The target was the N-terminal domain of an ATP synthase F1 delta/epsilon subunit from a Parcubacteria group bacterium. Its binding site was a surface of beta strands and adjoining loops, with hydrophobic side chains lying among polar and charged ones. The binder was a nanobody, numbered here sequentially along its chain.

Target sequence: MKLGIYSLEKTLFEGDAEKIIARTPLGEITVLDKHLPLISTLNGPSVDVIDKKEERTIIRISSGFLEVRPESEAIILAEEK

Starting nanobody: QVQLVESGGGLVQAGGSLRLSCAASGRTISDYAMGWFRQAPGKEREFVAVVNYSGTLTDYAHSVKGRFTISRDNAKNTVYLQMNSLKPEDTAVYYCAVLNFRLGRPAYVYWGQGTQVTVSS

At the start, the nanobody's framework residues Phe37 and Phe47, with Val50 and Leu99, surrounded the target's Phe65. Its CDR2 loop lay along the target from Pro37 to Thr41, while CDR3 reached target residues including Tyr6, Ile75 and Leu77. Each mutant was made from, and compared with, the best design so far, called the template. All structures and effects below came from computational prediction, and real binding may differ.

## Mutant 1: positions 52 and 101

Changing asparagine 52 to threonine and phenylalanine 101 to leucine seemed to hurt predicted binding. In the template, CDR2's Asn52 rested on the target's Ile39, and CDR3's Phe101 on its Ile75 and Leu77. The mutant could not be placed reliably. Losing a broad aromatic ring from a hydrophobic patch may have mattered, but the replacements could not be judged separately.

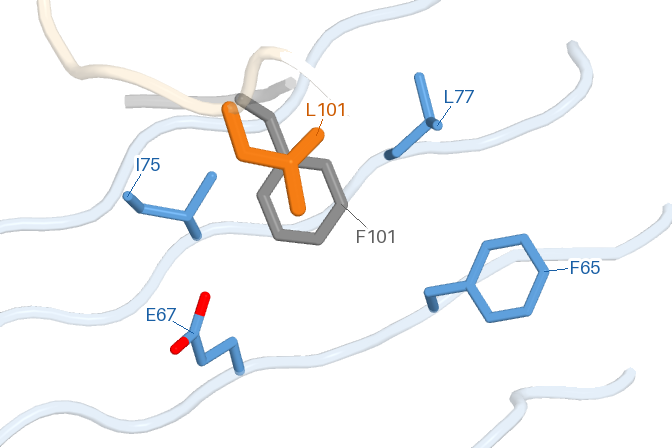
Binder phenylalanine 101 to leucine near target Phe65, Glu67, Ile75 and Leu77, with the old side chain gray, the new one orange and the target's residues blue. Each close-up shows one of several predicted models, with close polar atoms joined by dashes; some don't hold up in repeat predictions, and the text doesn't count them.

## Mutant 2: position 102

The arginine 102 to lysine mutant was predicted to bind about as strongly as the template. The CDR3 arginine sat near the target's Arg69, a potentially repulsive pairing, whereas lysine only grazed the target's Tyr6. The positive charge remained, and the replacement was not kept.

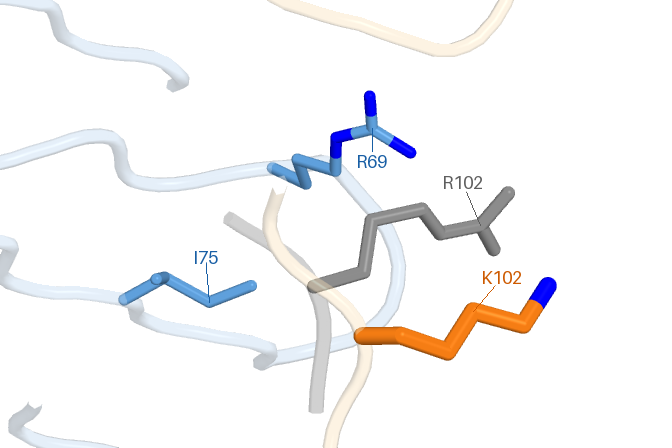
Binder arginine 102 to lysine, with target Arg69 and Ile75.

## Mutant 3: position 57

With leucine 57 changed to valine, the binder was expected to outbind the template. Both CDR2 side chains lay against the target's Pro37, Leu38 and Ile39, and elsewhere the binder's Leu103 lost touch with the target's Lys2. The contacts did not explain the gain, though a shorter side chain may have fitted more easily. This mutant became the template.

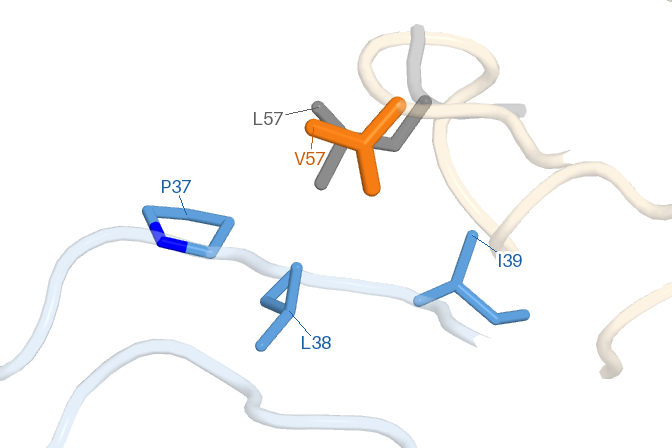
Binder leucine 57 to valine, with target Pro37, Leu38 and Ile39.

## Mutant 4: position 102

Applied to this template, arginine 102 to asparagine disfavored binding in the model. Arginine had brushed the target's Tyr6 and Ile75, and asparagine brushed its Arg69 and Ile75. The neutral amide found no hydrogen bond, so it may have offered nothing in exchange for the longer side chain. Arginine stayed.

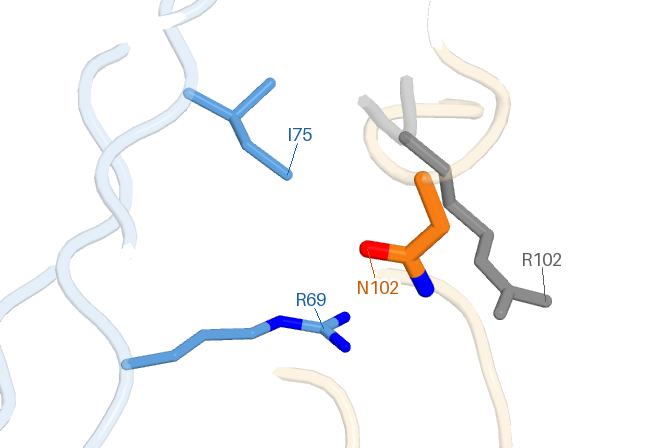
Binder arginine 102 to asparagine, with target Arg69 and Ile75.

## Mutant 5: position 59

Incorporating aspartate 59 to threonine reduced predicted affinity. The CDR2 aspartate lay against the target's Ser40 and hydrogen-bonded to both the backbone and side chain of its Thr41. Threonine kept the Ser40 contact but lost the bonds, suggesting that a short hydroxyl side chain could not stand in for the carboxylate. Aspartate stayed.

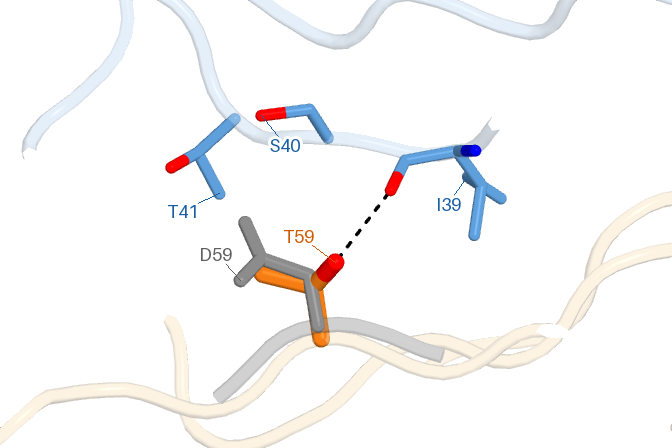
Binder aspartate 59 to threonine, with target Ile39, Ser40 and Thr41.

## Mutant 6: positions 32 and 104

The mutant combining tyrosine 32 to serine with glycine 104 to asparagine might well bind far more tightly than the template, according to the prediction. Neither residue at CDR1 position 32 made lasting contact with the target. At CDR3 position 104, backbone hydrogen bonds with the target's Tyr6 and Glu14 persisted.

The new contacts appeared elsewhere: the binder's Phe101 reached the target's Phe65, and its Arg102 settled against the target's Arg69. CDR3 may have become better seated, though neither replacement could be credited alone. Both entered the template.

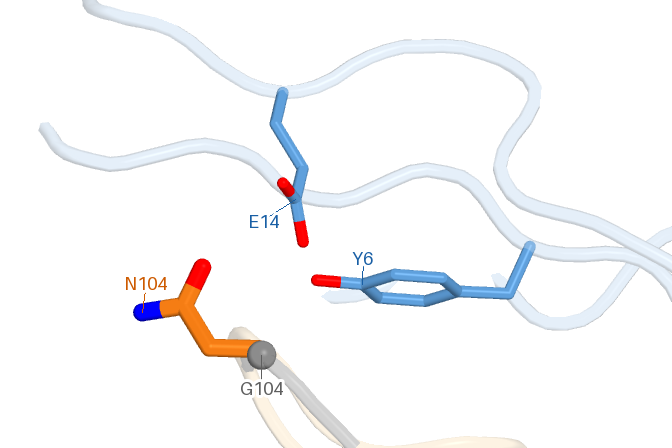
Binder glycine 104 to asparagine, with target Tyr6 and Glu14.

## Mutant 7: position 57

Valine 57 to alanine seemed not to matter for predicted binding. Alanine still touched the target's Leu38 but no longer its Pro37 or Ile39, and the binder's Asn104 lost its bond to the target's Glu14. Broad coverage at position 57 was apparently dispensable. The template kept valine.

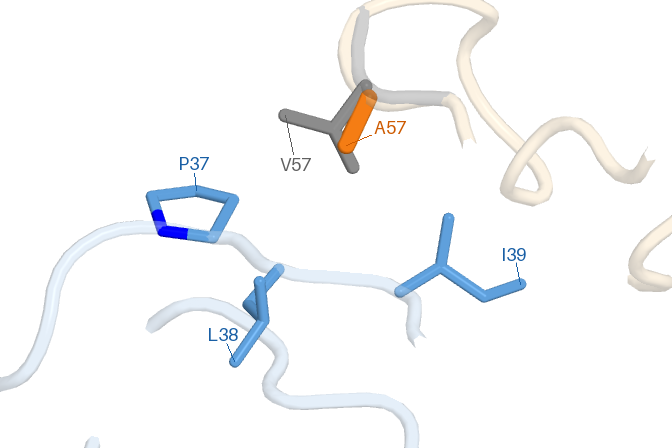
Binder valine 57 to alanine, with target Pro37, Leu38 and Ile39.

## Mutant 8: positions 57 and 105

The mutant with valine 57 to phenylalanine and arginine 105 to glutamate was predicted to bind much less strongly than the template. The ring met the target's Pro37 and Leu38 but missed Ile39, while CDR3 position 105 lost its light touch on the target's Tyr6.

The binder's Leu103 regained the target's Lys2, but Phe101 parted from the target's Phe65 and Ile76, and Arg102 from its Arg69. Either the added bulk or the reversed charge could have unsettled CDR3. Neither was kept.

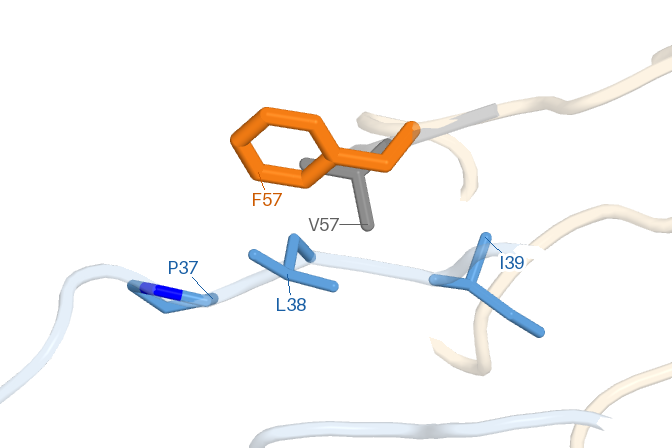
Binder valine 57 to phenylalanine, with target Pro37, Leu38 and Ile39.

## Mutant 9: position 59

With aspartate 59 changed to leucine, the binder was expected to fall far short of the template, and no dependable complex emerged. Leucine resembles aspartate in shape but has no polar atoms in its side chain. It probably left the target's Thr41 without a hydrogen-bonding partner. Aspartate was retained.

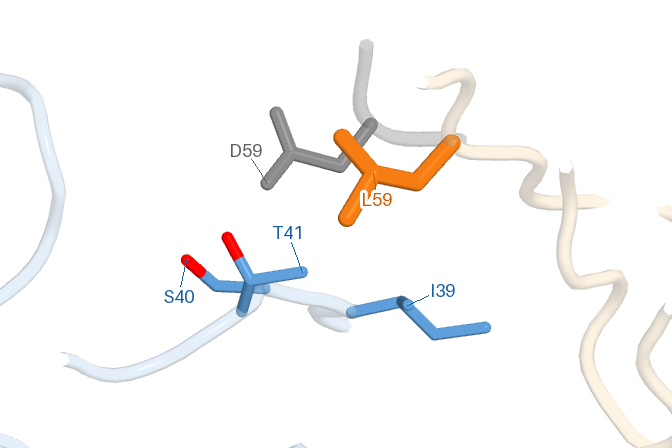
Binder aspartate 59 to leucine, with target Ile39, Ser40 and Thr41.

## Mutant 10: position 102

Applied to the template now carrying Ser32 and Asn104, arginine 102 to asparagine favored predicted binding. Arginine had pressed against the target's like-charged Arg69, whereas asparagine hydrogen-bonded to it. The binder's Tyr53 also gained contact with the target's Glu67, although Asp31 lost its backbone bond to the target's Arg69.

The same replacement had been unfavorable in mutant 4. The intervening changes presumably brought position 102 to where an amide could turn repulsion into a bond. This mutant became the template.

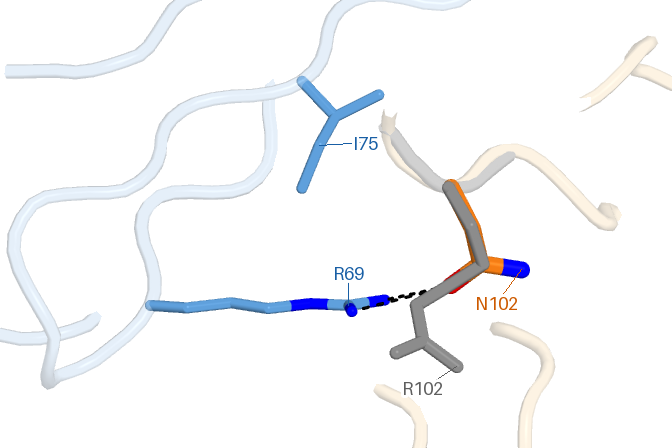
Binder arginine 102 to asparagine, with target Arg69 and Ile75.

## Mutant 11: position 107

Incorporating alanine 107 to glycine sharply reduced predicted affinity. The CDR3 alanine had lightly touched the target's Tyr6, Ser7, Leu8 and Leu77. Glycine formed a backbone-to-backbone hydrogen bond with the target's Ser7, and the binder's Asp31 and Tyr53 gained backbone bonds to the target's Arg69 and Glu67, respectively.

However, the binder's Asn102 lost its bond to the target's Arg69, and packing was lost between Tyr53 and target Glu67 and between Phe101 and target Ile76. Glycine's flexibility may have loosened the loop at a cost that the new bonds could not repay. Alanine stayed.

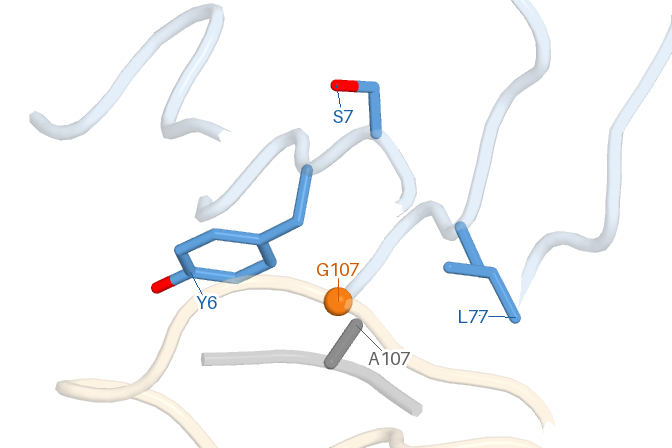
Binder alanine 107 to glycine, with target Tyr6, Ser7 and Leu77.

## Mutant 12: position 52

Taken alone, asparagine 52 to methionine might well leave the binder far weaker than the template, the model suggested. Asparagine had fitted against the target's Ile39 and Glu67, while the mutant had no convincing placement. A compact amide probably suited this half-hydrophobic, half-charged spot better than a long nonpolar chain. Asparagine stayed.

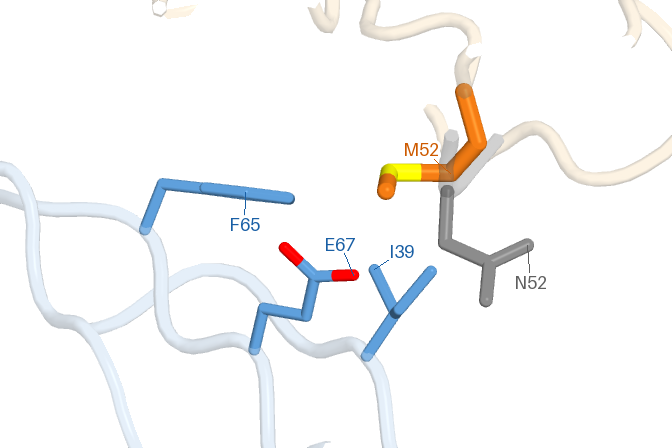
Binder asparagine 52 to methionine, with target Ile39, Phe65 and Glu67.

## Mutant 13: position 59

Aspartate 59 to tryptophan seemed to hurt predicted binding severely. Aspartate had touched the target's Ser40 and bonded to its Thr41 backbone, whereas the mutant's binding geometry was uncertain. The large indole could not copy that bond and may have crowded the site. As with threonine and leucine, giving up the carboxylate appeared costly, and it was retained.

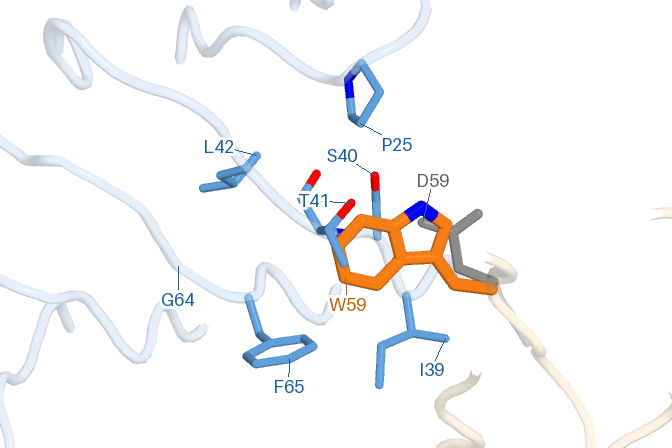
Binder aspartate 59 to tryptophan, laid onto the template's pose, with target Pro25, Ile39, Ser40, Thr41, Leu42, Gly64 and Phe65.

## Mutant 14: position 105

The arginine 105 to glutamate mutant was predicted to bind much less strongly than the template. Both side chains merely skimmed the target's Tyr6, so direct contacts did not explain the drop. The negative charge may have repelled the target's Glu14 or altered the loop's shape. This replacement might also have accounted for mutant 8, leaving the effect of Phe57 unresolved. Arginine stayed.

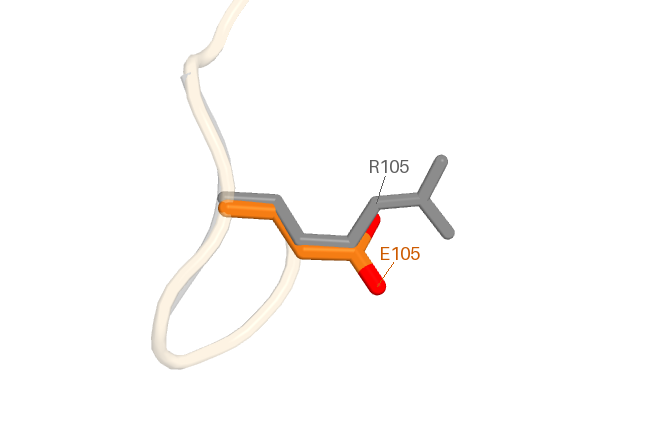
Binder arginine 105 to glutamate, with no target residue near enough to be drawn.

## Mutant 15: position 53

With tyrosine 53 changed to methionine, the binder was expected to underperform the template by a wide margin. The CDR2 tyrosine had lain against the target's Glu67 and Arg69, but methionine hardly reached Arg69. The binder's Phe101 also lost the target's Glu67, and Leu103 its Leu3. A flat ring probably supported these long charged side chains better than a flexible chain could. Tyrosine stayed.

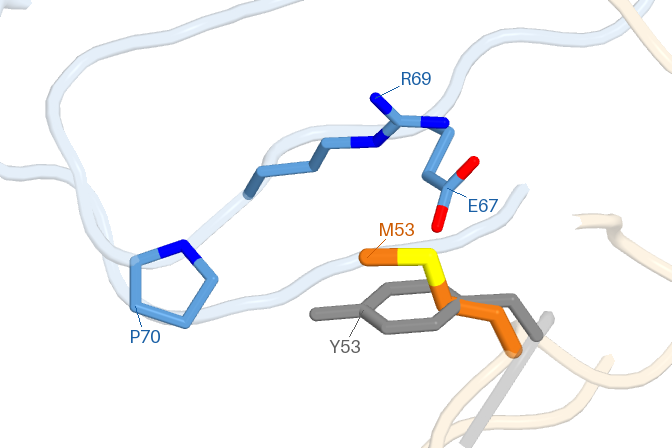
Binder tyrosine 53 to methionine, with target Glu67, Arg69 and Pro70.

## Mutant 16: position 103

Applied to the template, leucine 103 to glycine strongly disfavored binding in the model. The CDR3 leucine had covered the target's Leu3, Glu73 and Ile75, while glycine held no stable contact.

The binder's Asp31 regained its backbone bond to target Arg69, and Ala107 settled on target Tyr6. Yet Tyr53, Phe101 and Asn102 suffered the same losses as in mutant 11. Removing a hydrophobic anchor and adding flexibility probably both contributed. Leucine stayed.

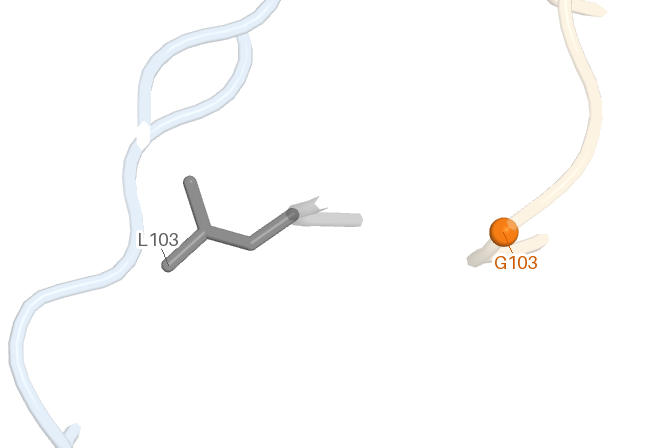
Binder leucine 103 to glycine, with the old binder laid onto the new pose and no target residue near enough to be drawn.

## Mutant 17: positions 52 and 53

Incorporating asparagine 52 to leucine and tyrosine 53 to aspartate greatly reduced predicted affinity. The original pair had spanned the target's Ile39, Glu67 and Arg69, but the mutant yielded no trustworthy complex. It lacked both amide and ring, and it could have brought a negative charge near the target's Glu67. The individual effects were inseparable, and neither replacement was kept.

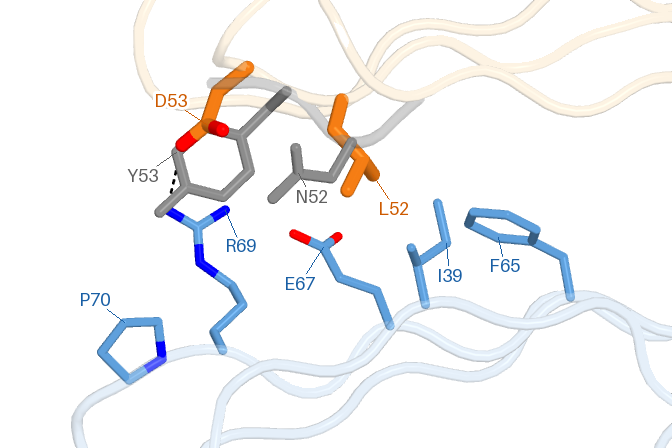
Binder asparagine 52 to leucine and tyrosine 53 to aspartate, with target Ile39, Phe65, Glu67, Arg69 and Pro70.

## Mutant 18: positions 99 and 104

The mutant combining leucine 99 to aspartate with asparagine 104 to tyrosine might well bind far less tightly than the template, by prediction. In CDR3, Leu99 had rested on the target's Phe65, and Asn104 had made backbone bonds with its Tyr6 and Glu14. The model found no settled arrangement for the mutant. Burying a charge beside the target's Phe65 was a plausible cause, though the tyrosine could also have interfered. Both were discarded.

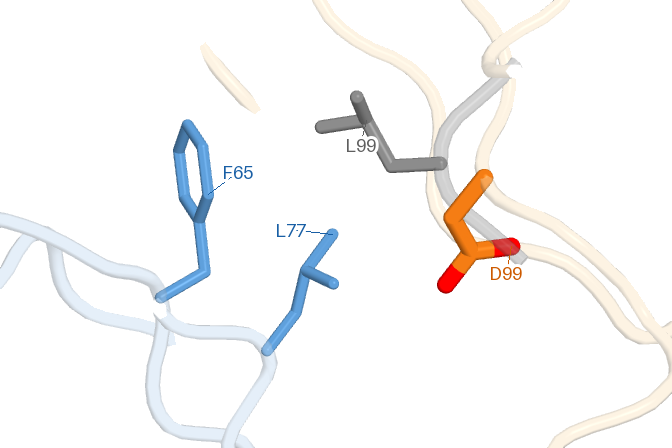
Binder leucine 99 to aspartate, laid onto the template's pose, with target Phe65 and Leu77.

## Mutant 19: positions 50 and 58

Changing valine 50 to leucine and threonine 58 to isoleucine seemed to hurt predicted binding. In CDR2, Leu50 kept valine's contacts with the target's Ile39 and Phe65 and added Ser40, while position 58 only grazed Ile39 in either form.

The binder's Asp59 gained contact with target Ile39 but lost its bond to the Thr41 backbone. Binder Phe47 also left target Phe65, and Asn52 left target Ile39. Extra bulk may have displaced these neighbors, though neither replacement was tested alone. The template was unchanged.

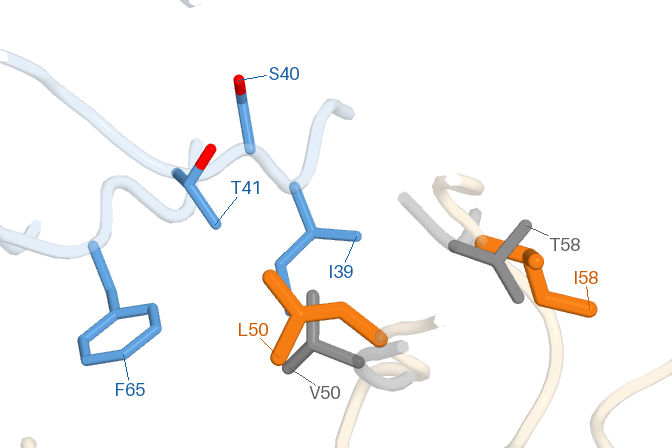
Binder valine 50 to leucine and threonine 58 to isoleucine, with target Ile39, Ser40, Thr41 and Phe65.

## What the predictions favored

The best design was mutant 10, carrying tyrosine 32 to serine, leucine 57 to valine, arginine 102 to asparagine and glycine 104 to asparagine. It was predicted to bind far better than the starting nanobody, through a confidently modelled interface.

Final nanobody: QVQLVESGGGLVQAGGSLRLSCAASGRTISDSAMGWFRQAPGKEREFVAVVNYSGTVTDYAHSVKGRFTISRDNAKNTVYLQMNSLKPEDTAVYYCAVLNFNLNRPAYVYWGQGTQVTVSS

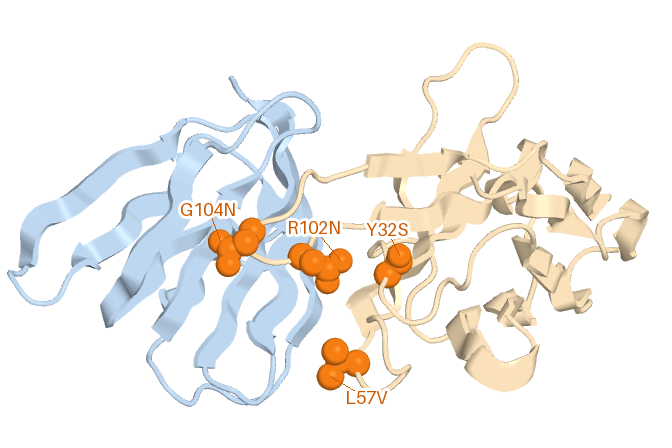
The final complex, with the target pale blue, the binder pale orange and the side chains that differ from the start as orange spheres.

The favored interface surrounded the target's Phe65 with the binder's hydrophobic Phe37, Phe47, Val50, Leu99 and Phe101. Phe101 extended this cover to the target's Ile75, Ile76 and Leu77, while Leu103 lay over the target's Leu3 and Ile75 and Val109 met its Leu8.

Around that core, the predictions favored specific partners in CDR2: aspartate at 59 for the target's Thr41 backbone, a compact amide at 52 beside its Ile39 and Glu67, and tyrosine at 53 against its Glu67 and Arg69. A small side chain, valine or alanine, suited 57. In CDR3, the backbone at 104 bonded to the target's Tyr6 and Glu14, and asparagine at 102 suited the target's Arg69 once Ser32 and Asn104 were present.

The predictions argued against glycine at binder positions 103 or 107, glutamate at 105, methionine at 52 or 53, and giving up the carboxylate at 59. Less certainly, since they came from paired replacements, they also discouraged a charge at 99 and extra bulk at 50, both beside the target's Phe65.